Student: A glutamate in one of the target's loops lies against both a tyrosine and an arginine of the binder. What are these proteins?

Tutor: The target is a DUF3052 family protein from Nocardia, possibly one domain of it: MPVDWVVSAVERFGFARGQLVREIGCADDADREVRGRVEAITGRSLTGSGGHRCPDGLLVWLRAGEGDPVQVLLGCGEAMTARSRLWVLTPKVDRPGHLDPLAVVDAAGRAGLHRVGRVDVFDDWNATGLRLFRGQR

Student: The binder is a nanobody, numbered straight along its chain, and it starts as: QVQLVESGGGLVQAGGSLRLSCGASGTTISSYYMGWYRQASGKQRELVASINSDGRTNYADSVKGRFTISRDNAKNTVYLQMNSLKPEDTAVYYCKARQLSGATYSQYWGQGTQVTVSS

Computed backbone of the complex, before any changes:
Amino acid sequence: MPVDWVVSAVERFGFARGQLVREIGCADDADREVRGRVEAITGRSLTGSGGHRCPDGLLVWLRAGEGDPVQVLLGCGEAMTARSRLWVLTPKVDRPGHLDPLAVVDAAGRAGLHRVGRVDVFDDWNATGLRLFRGQR
Amino acid sequence: QVQLVESGGGLVQAGGSLRLSCGASGTTISSYYMGWYRQASGKQRELVASINSDGRTNYADSVKGRFTISRDNAKNTVYLQMNSLKPEDTAVYYCKARQLSGATYSQYWGQGTQVTVSS
Repeated sequence: MPVDWVVSAVERFGFARGQLVREIGCADDADREVRGRVEAITGRSLTGSGGHRCPDGLLVWLRAGEGDPVQVLLGCGEAMTARSRLWVLTPKVDRPGHLDPLAVVDAAGRAGLHRVGRVDVFDDWNATGLRLFRGQR
Repeated sequence: QVQLVESGGGLVQAGGSLRLSCGASGTTISSYYMGWYRQASGKQRELVASINSDGRTNYADSVKGRFTISRDNAKNTVYLQMNSLKPEDTAVYYCKARQLSGATYSQYWGQGTQVTVSS
């Protein structure tokens, strides 16, 4: 197995060295390789909900039945700037807590965010990239 | 403050049954994911069964057909019915609650209850 296979998937998240990434919803089912690679790319630890007020990015583990997607994404948007990158990780179709990525995109539109990317992340998770609409207040 | 308290653990013969309870205080669990986890001596903690706020359940392969998770939101309690117990089920069993409300993530663990299955 190539050493960099995890890095190439997570590199598509667009995080960079020195950036601060807030993590929301990390639990026992979170993919440790994804988390480790984000930290390796940025050179910084992921911060929890009480972290820095203006993170460069957010990494959110979102599962069906564990929060209203629109309300979650509204909350994330409050911490974002136009330059912030938000990645929402949702369990794949055959995993507990499965949430269709199209439902994430629909909720994002209602929360003032739009989809900028999608990454198939390892065995268990899909990732959906979101940003604030330009001109958003 | 939110607290989860497990009960119902003990010593039981192989093939027997136990029912674990997890009573919650300091919050109402109706909007929470609730899970039962177990940790055998020298092993990592593993998910046994979970039930989300909409009632959908999930089970580890090793317990499917033998264990049933349920919730009673009126009693603020989650249960794990364990039937056809095997020595391999011996572990400390933990209750977990978690919720993502807006961008606020909360998770809570109980203190655990010992289940010992003798052959």

Tutor: That glutamate is the target's Glu66. Every structure and binding outcome here is a computer prediction, with nothing measured. Each mutant is built from the best design so far and compared with it.

Student: Which way does binding move with Asn52 to Ile plus Gly102 to Tyr?

Tutor: Downward, in the prediction. Originally, Asn52 in the binder's CDR2 rests on the target's Gly65, and Gly102 in CDR3 grazes its Gln71 and Val72. The mutant has no reliable placement, so neither change can be singled out.

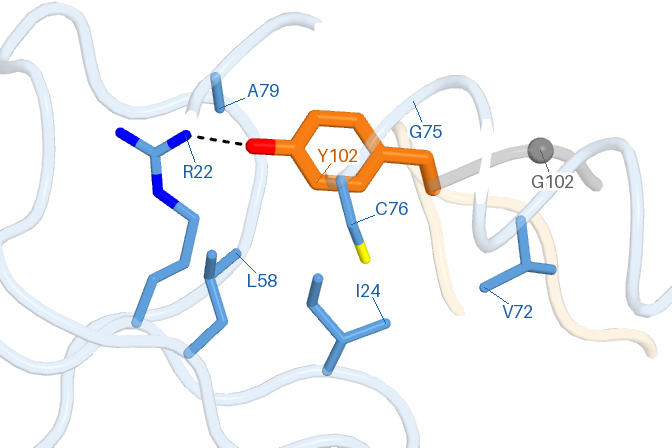
Gly102 to Tyr near Val72, Gly75 and Cys76, with the old side chain gray, the new one orange and target residues blue. In every panel, a dashed line is a polar contact in that particular model; the text counts only contacts that most of the models share.

Student: What's the likely effect of Tyr33 to Trp, in CDR1?

Tutor: Likely a gain in binding, and we keep it. The contacts don't explain why: tyrosine packs against the target's Glu66, while tryptophan only brushes it, and the binder's Arg98 loses its packing on Ala27 and its salt bridge to Asp29.

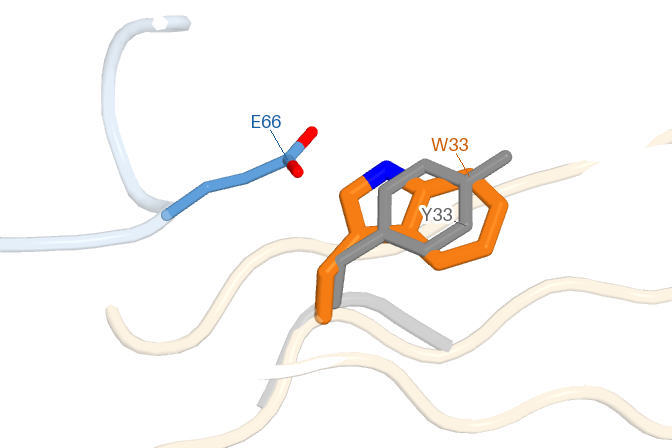
Tyr33 to Trp beside the target's Glu66.

Student: Is Asn52 to Ile with Arg98 to Gln a better binder, worse, or equivalent?

Tutor: A far worse one, as modelled, with no dependable pose. Arg98, in CDR3, forms salt bridges with the target's Asp28 and Glu66, which neutral glutamine cannot do. That may matter, but Asn52 changes too.

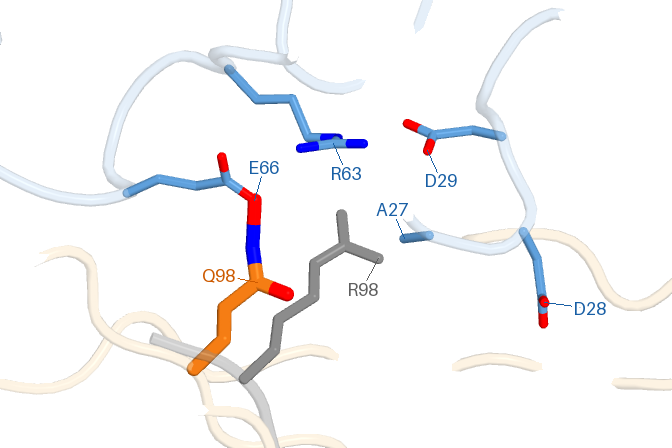
Arg98 to Gln among the target's Asp28, Asp29, Arg63 and Glu66.

Student: What would you expect Asp54 to Leu to do to binding strength?

Tutor: Probably strengthen it greatly, so it carries forward. The CDR2 aspartate has no steady contact, whereas leucine packs on the target's Gly65. The binder's Ser53 gains a backbone hydrogen bond to Gly65 and Arg98 regains Ala27, though Lys96 loses its salt bridge to Asp28. Glycine leaves its backbone exposed, and a nonpolar neighbor plausibly covers it better than a charged one.

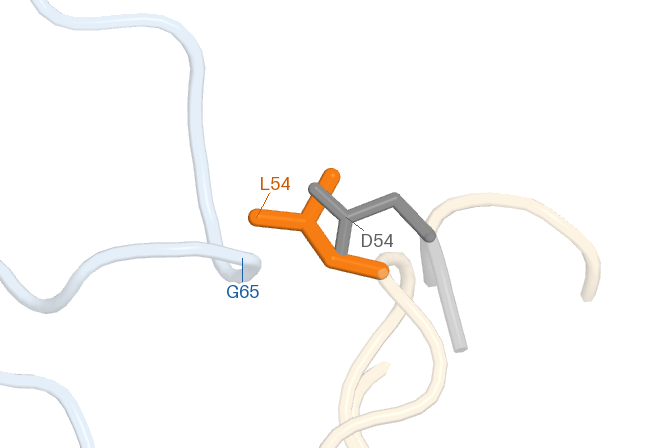
Asp54 to Leu beside the target's Gly65.

Student: In which direction does Gly102 to Ala take binding?

Tutor: It is predicted to deteriorate. Alanine keeps the faint touch on the target's Gln71 and Val72 and adds one on Gly75, which hardly explains a loss. Perhaps the loop needs glycine's backbone freedom.

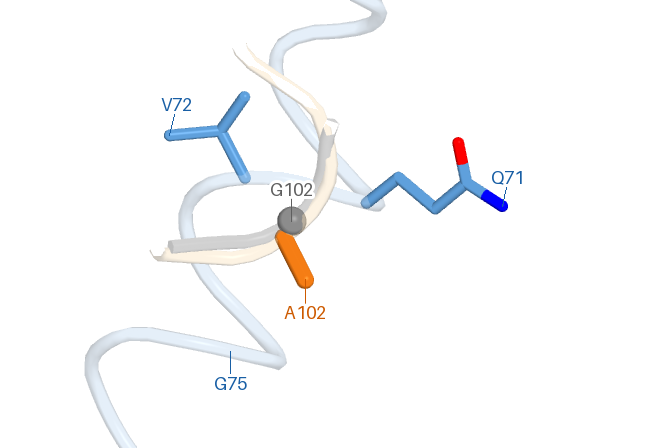
Gly102 to Ala near the target's Gln71, Val72 and Gly75.

Student: What is the likely effect of Arg98 to Gln alone?

Tutor: Likely a large loss. Glutamine packs on the target's Glu66 and hydrogen-bonds to it, but both salt bridges and the Ala27 contact go. Positive charge seems worth having here, even with the target's Arg63 close by.

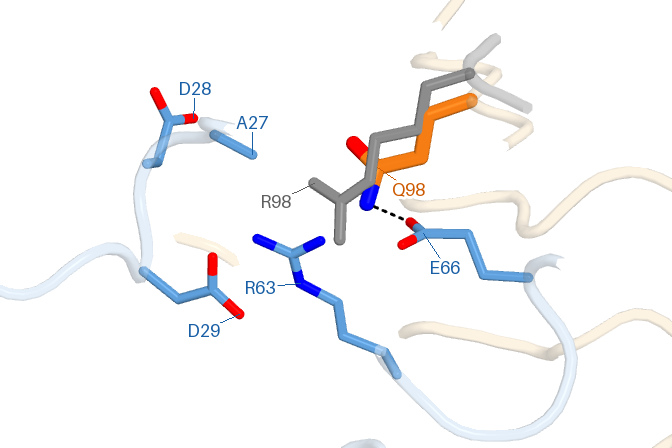
Arg98 to Gln near the target's Ala27, Asp28 and Glu66.

Student: How would you rate Arg98 to Asp with Gln99 to His?

Tutor: A much worse binder by prediction, with no settled pose. Aspartate would bring negative charge to where arginine pairs with the target's Asp28 and Glu66, so repulsion is plausible. Gln99 only skims Glu66, and its share is unknown.

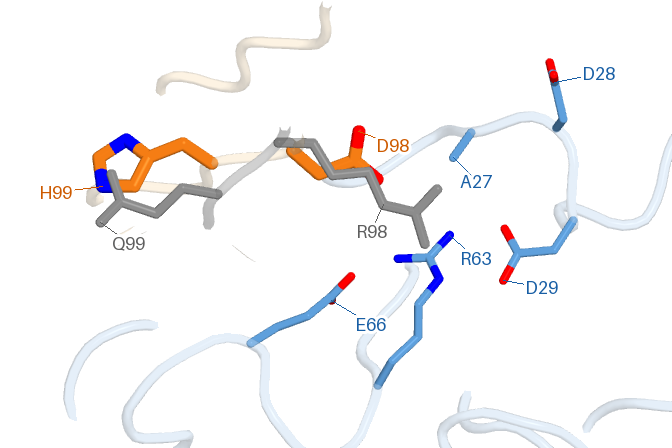
Arg98 to Asp and Gln99 to His near the target's Asp28 and Glu66.

Student: What should Arg98 to Tyr do to binding, if anything?

Tutor: Probably weaken it sharply, and the model cannot place this mutant with confidence. Tyrosine offers bulk and a hydroxyl, but like glutamine and aspartate it lacks the positive charge that those acidic target residues appear to need.

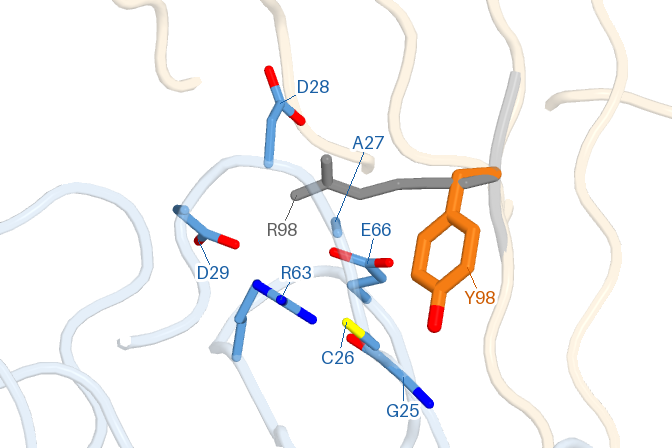
Arg98 to Tyr, laid onto the earlier design's pose, near the target's Asp28, Arg63 and Glu66.

Student: Does binding go up or down with Asn52 to Asp plus Gly102 to Phe?

Tutor: Steeply down, in the model. Phenylalanine packs on the target's Arg22, Ile24, Gly75, Cys76 and Ala79, far more than glycine reaches. But Asp52 lacks the hydrogen bond that Asn52 now makes to the Ala64 backbone. Despite some gains elsewhere, the binder's Tyr37 lets go of Asp28, and Leu54 of Gly65. Extra packing in one place need not improve the whole.

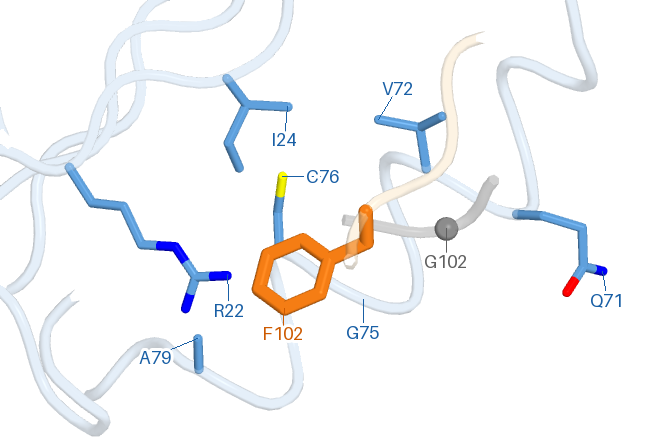
Gly102 to Phe near the target's Arg22, Ile24, Gly75, Cys76 and Ala79.

Student: What is Ser101 to Met likely to do?

Tutor: Likely no real change, so serine stays. Its hydrogen bond from CDR3 to the target's Gln71 gives way to a glancing contact, suggesting that the bond contributes little.

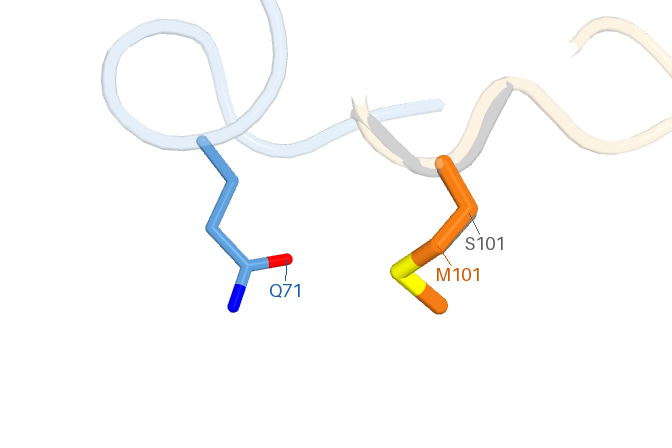
Ser101 to Met beside the target's Gln71.

Student: Better, worse or equivalent for Asn52 to Met with Gly102 to Ile?

Tutor: Predicted to be far worse, with no trustworthy pose. Methionine cannot mimic asparagine's hydrogen bond to the target's Ala64, and branched isoleucine would stiffen CDR3. Either could be responsible.

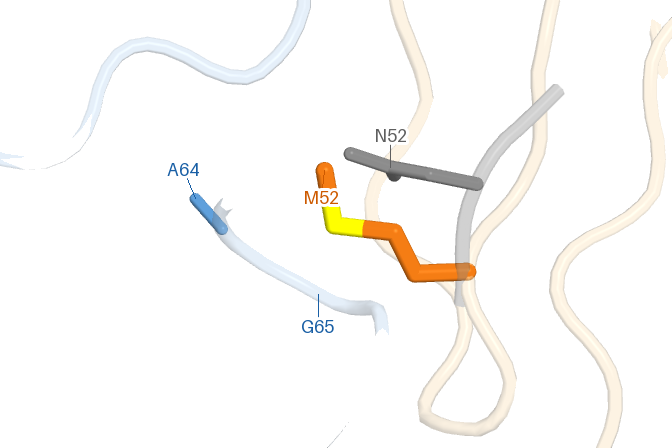
Asn52 to Met near the target's Ala64 and Gly65.

Student: What do you expect from Asn52 to Gln by itself?

Tutor: Probably much weaker binding. Glutamine keeps the hydrogen bond to the target's Ala64 and the packing on Gly65. However, the binder's Leu54 comes off Gly65 and Arg98 off Ala27, even as Lys96 regains Asp28. The extra length may push the loops out of place, so an amide alone seems insufficient.

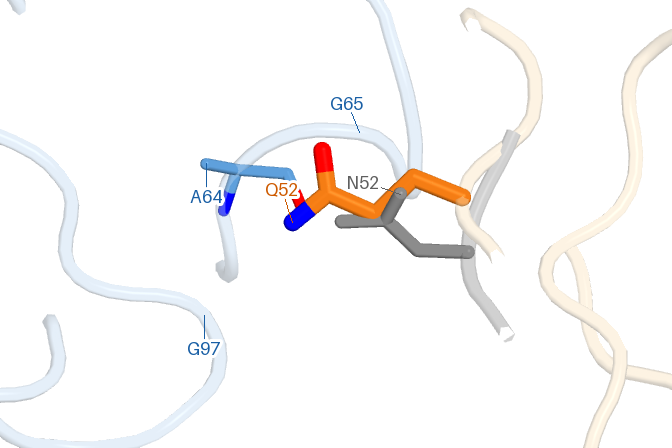
Asn52 to Gln near the target's Ala64, Gly65 and Gly97.

Student: Which way for Asn52 to Ser together with Ser53 to Thr?

Tutor: Predicted binding falls. Thr53 keeps serine's hydrogen bonds to the target's Gly65 and packs on it, but Ser52 misses the bond to Ala64. Lys96 again regains Asp28, while Arg98 loses Ala27 and the binder's Leu100 loses Ile24. This fits a preference for Asn52 without isolating it.

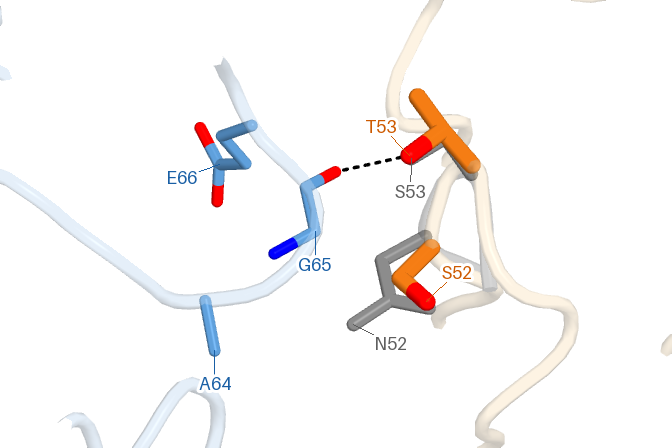
Asn52 to Ser and Ser53 to Thr near the target's Ala64, Gly65 and Glu66.

Student: And the likely effect of Tyr105 to Lys, in CDR3?

Tutor: Likely a heavy loss, and the pose becomes uncertain. The tyrosine ring lies on the target's Gly25. A flexible, charged chain presumably covers that bare backbone poorly.

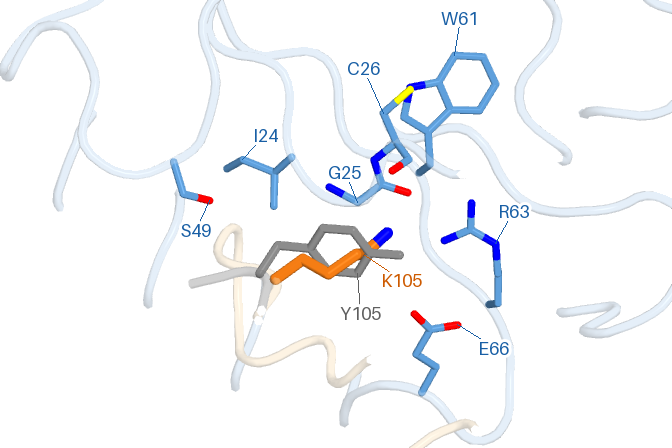
Tyr105 to Lys, laid onto the earlier design's pose, near the target's Gly25, Cys26 and Arg63.

Student: How does Leu100 to Ile with Tyr105 to Trp compare?

Tutor: It is a better binder in the prediction, and both changes stay. Ile100 keeps leucine's packing on the target's Ile24 and Val72, adds Gly25, and makes a backbone hydrogen bond with Glu66. Trp105 spreads from Gly25 onto Cys26 and Ala27 and hydrogen-bonds to the Cys26 backbone, while Arg98 gives up Ala27. Both look like closer fits, but the credit cannot be divided.

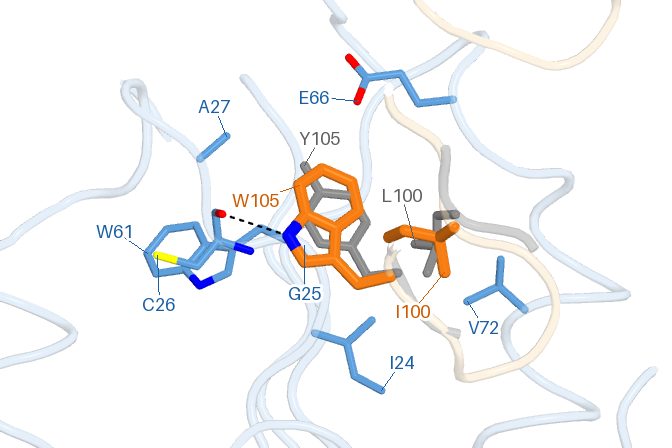
Leu100 to Ile and Tyr105 to Trp near the target's Ile24, Gly25, Cys26, Ala27, Glu66 and Val72.

Student: Would Asn58 to Ser do anything to binding strength?

Tutor: Probably nothing, so asparagine remains. Either side chain at this CDR2 position rests against the target's Pro96.

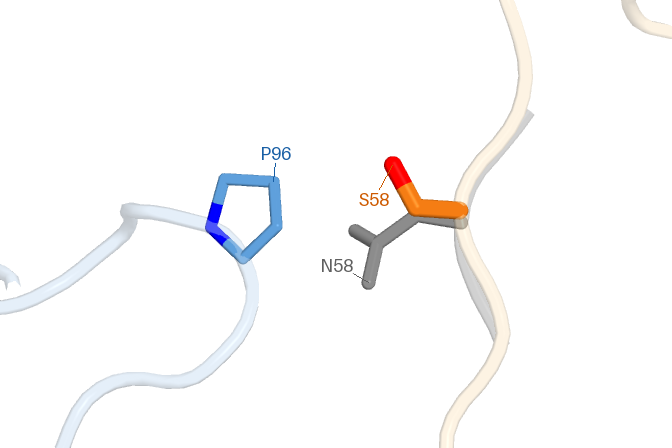
Asn58 to Ser beside the target's Pro96.

Student: Does binding shift with Ser53 to Gln plus Gln99 to Lys?

Tutor: No shift is predicted, and neither is kept. Gln53 loses serine's side-chain hydrogen bond to the target's Gly65, keeps the backbone one, and adds packing on Glu66. Lys99 loses glutamine's light touch on Glu66. Elsewhere, Arg98 gains packing on Arg63, while Ile100 loses Gly25 and its bond to Glu66. These may roughly cancel.

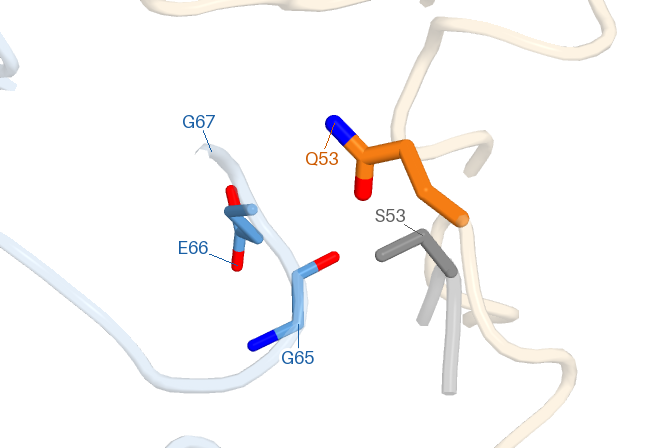
Ser53 to Gln near the target's Gly65, Glu66 and Gly67.

Student: Which design comes out best overall?

Tutor: The one combining Tyr33 to Trp, Asp54 to Leu, Leu100 to Ile and Tyr105 to Trp. It is predicted to bind far better than the start, with a confidently modelled interface. Its sequence is: QVQLVESGGGLVQAGGSLRLSCGASGTTISSYWMGWYRQASGKQRELVASINSLGRTNYADSVKGRFTISRDNAKNTVYLQMNSLKPEDTAVYYCKARQISGATWSQYWGQGTQVTVSS

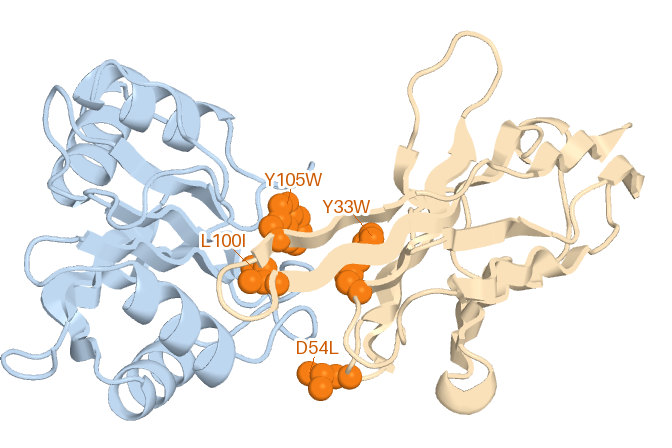
The whole final complex, with the target pale blue, the binder pale orange and side chains that differ from the start as orange spheres.

Student: So what does this target want from a binder?

Tutor: The predictions favor arginine at binder position 98, bridging the target's Asp28 and Glu66, with framework Tyr37 also hydrogen-bonding to Asp28. Along the target's Ala64 and Gly65, they favor asparagine at 52, a backbone hydrogen bond from 53 and nonpolar leucine at 54. They also favor a hydrophobic residue at 100 against Ile24 and Val72, and an aromatic ring at 105 over Gly25, with isoleucine and tryptophan the best pair tried. Tryptophan at 33 is preferred for unclear reasons, while 58 and 101 tolerate the changes tried.

They argue against removing the positive charge at 98, putting lysine at 105, replacing Asn52 even with glutamine, or giving Gly102 a side chain, even one as small as alanine's.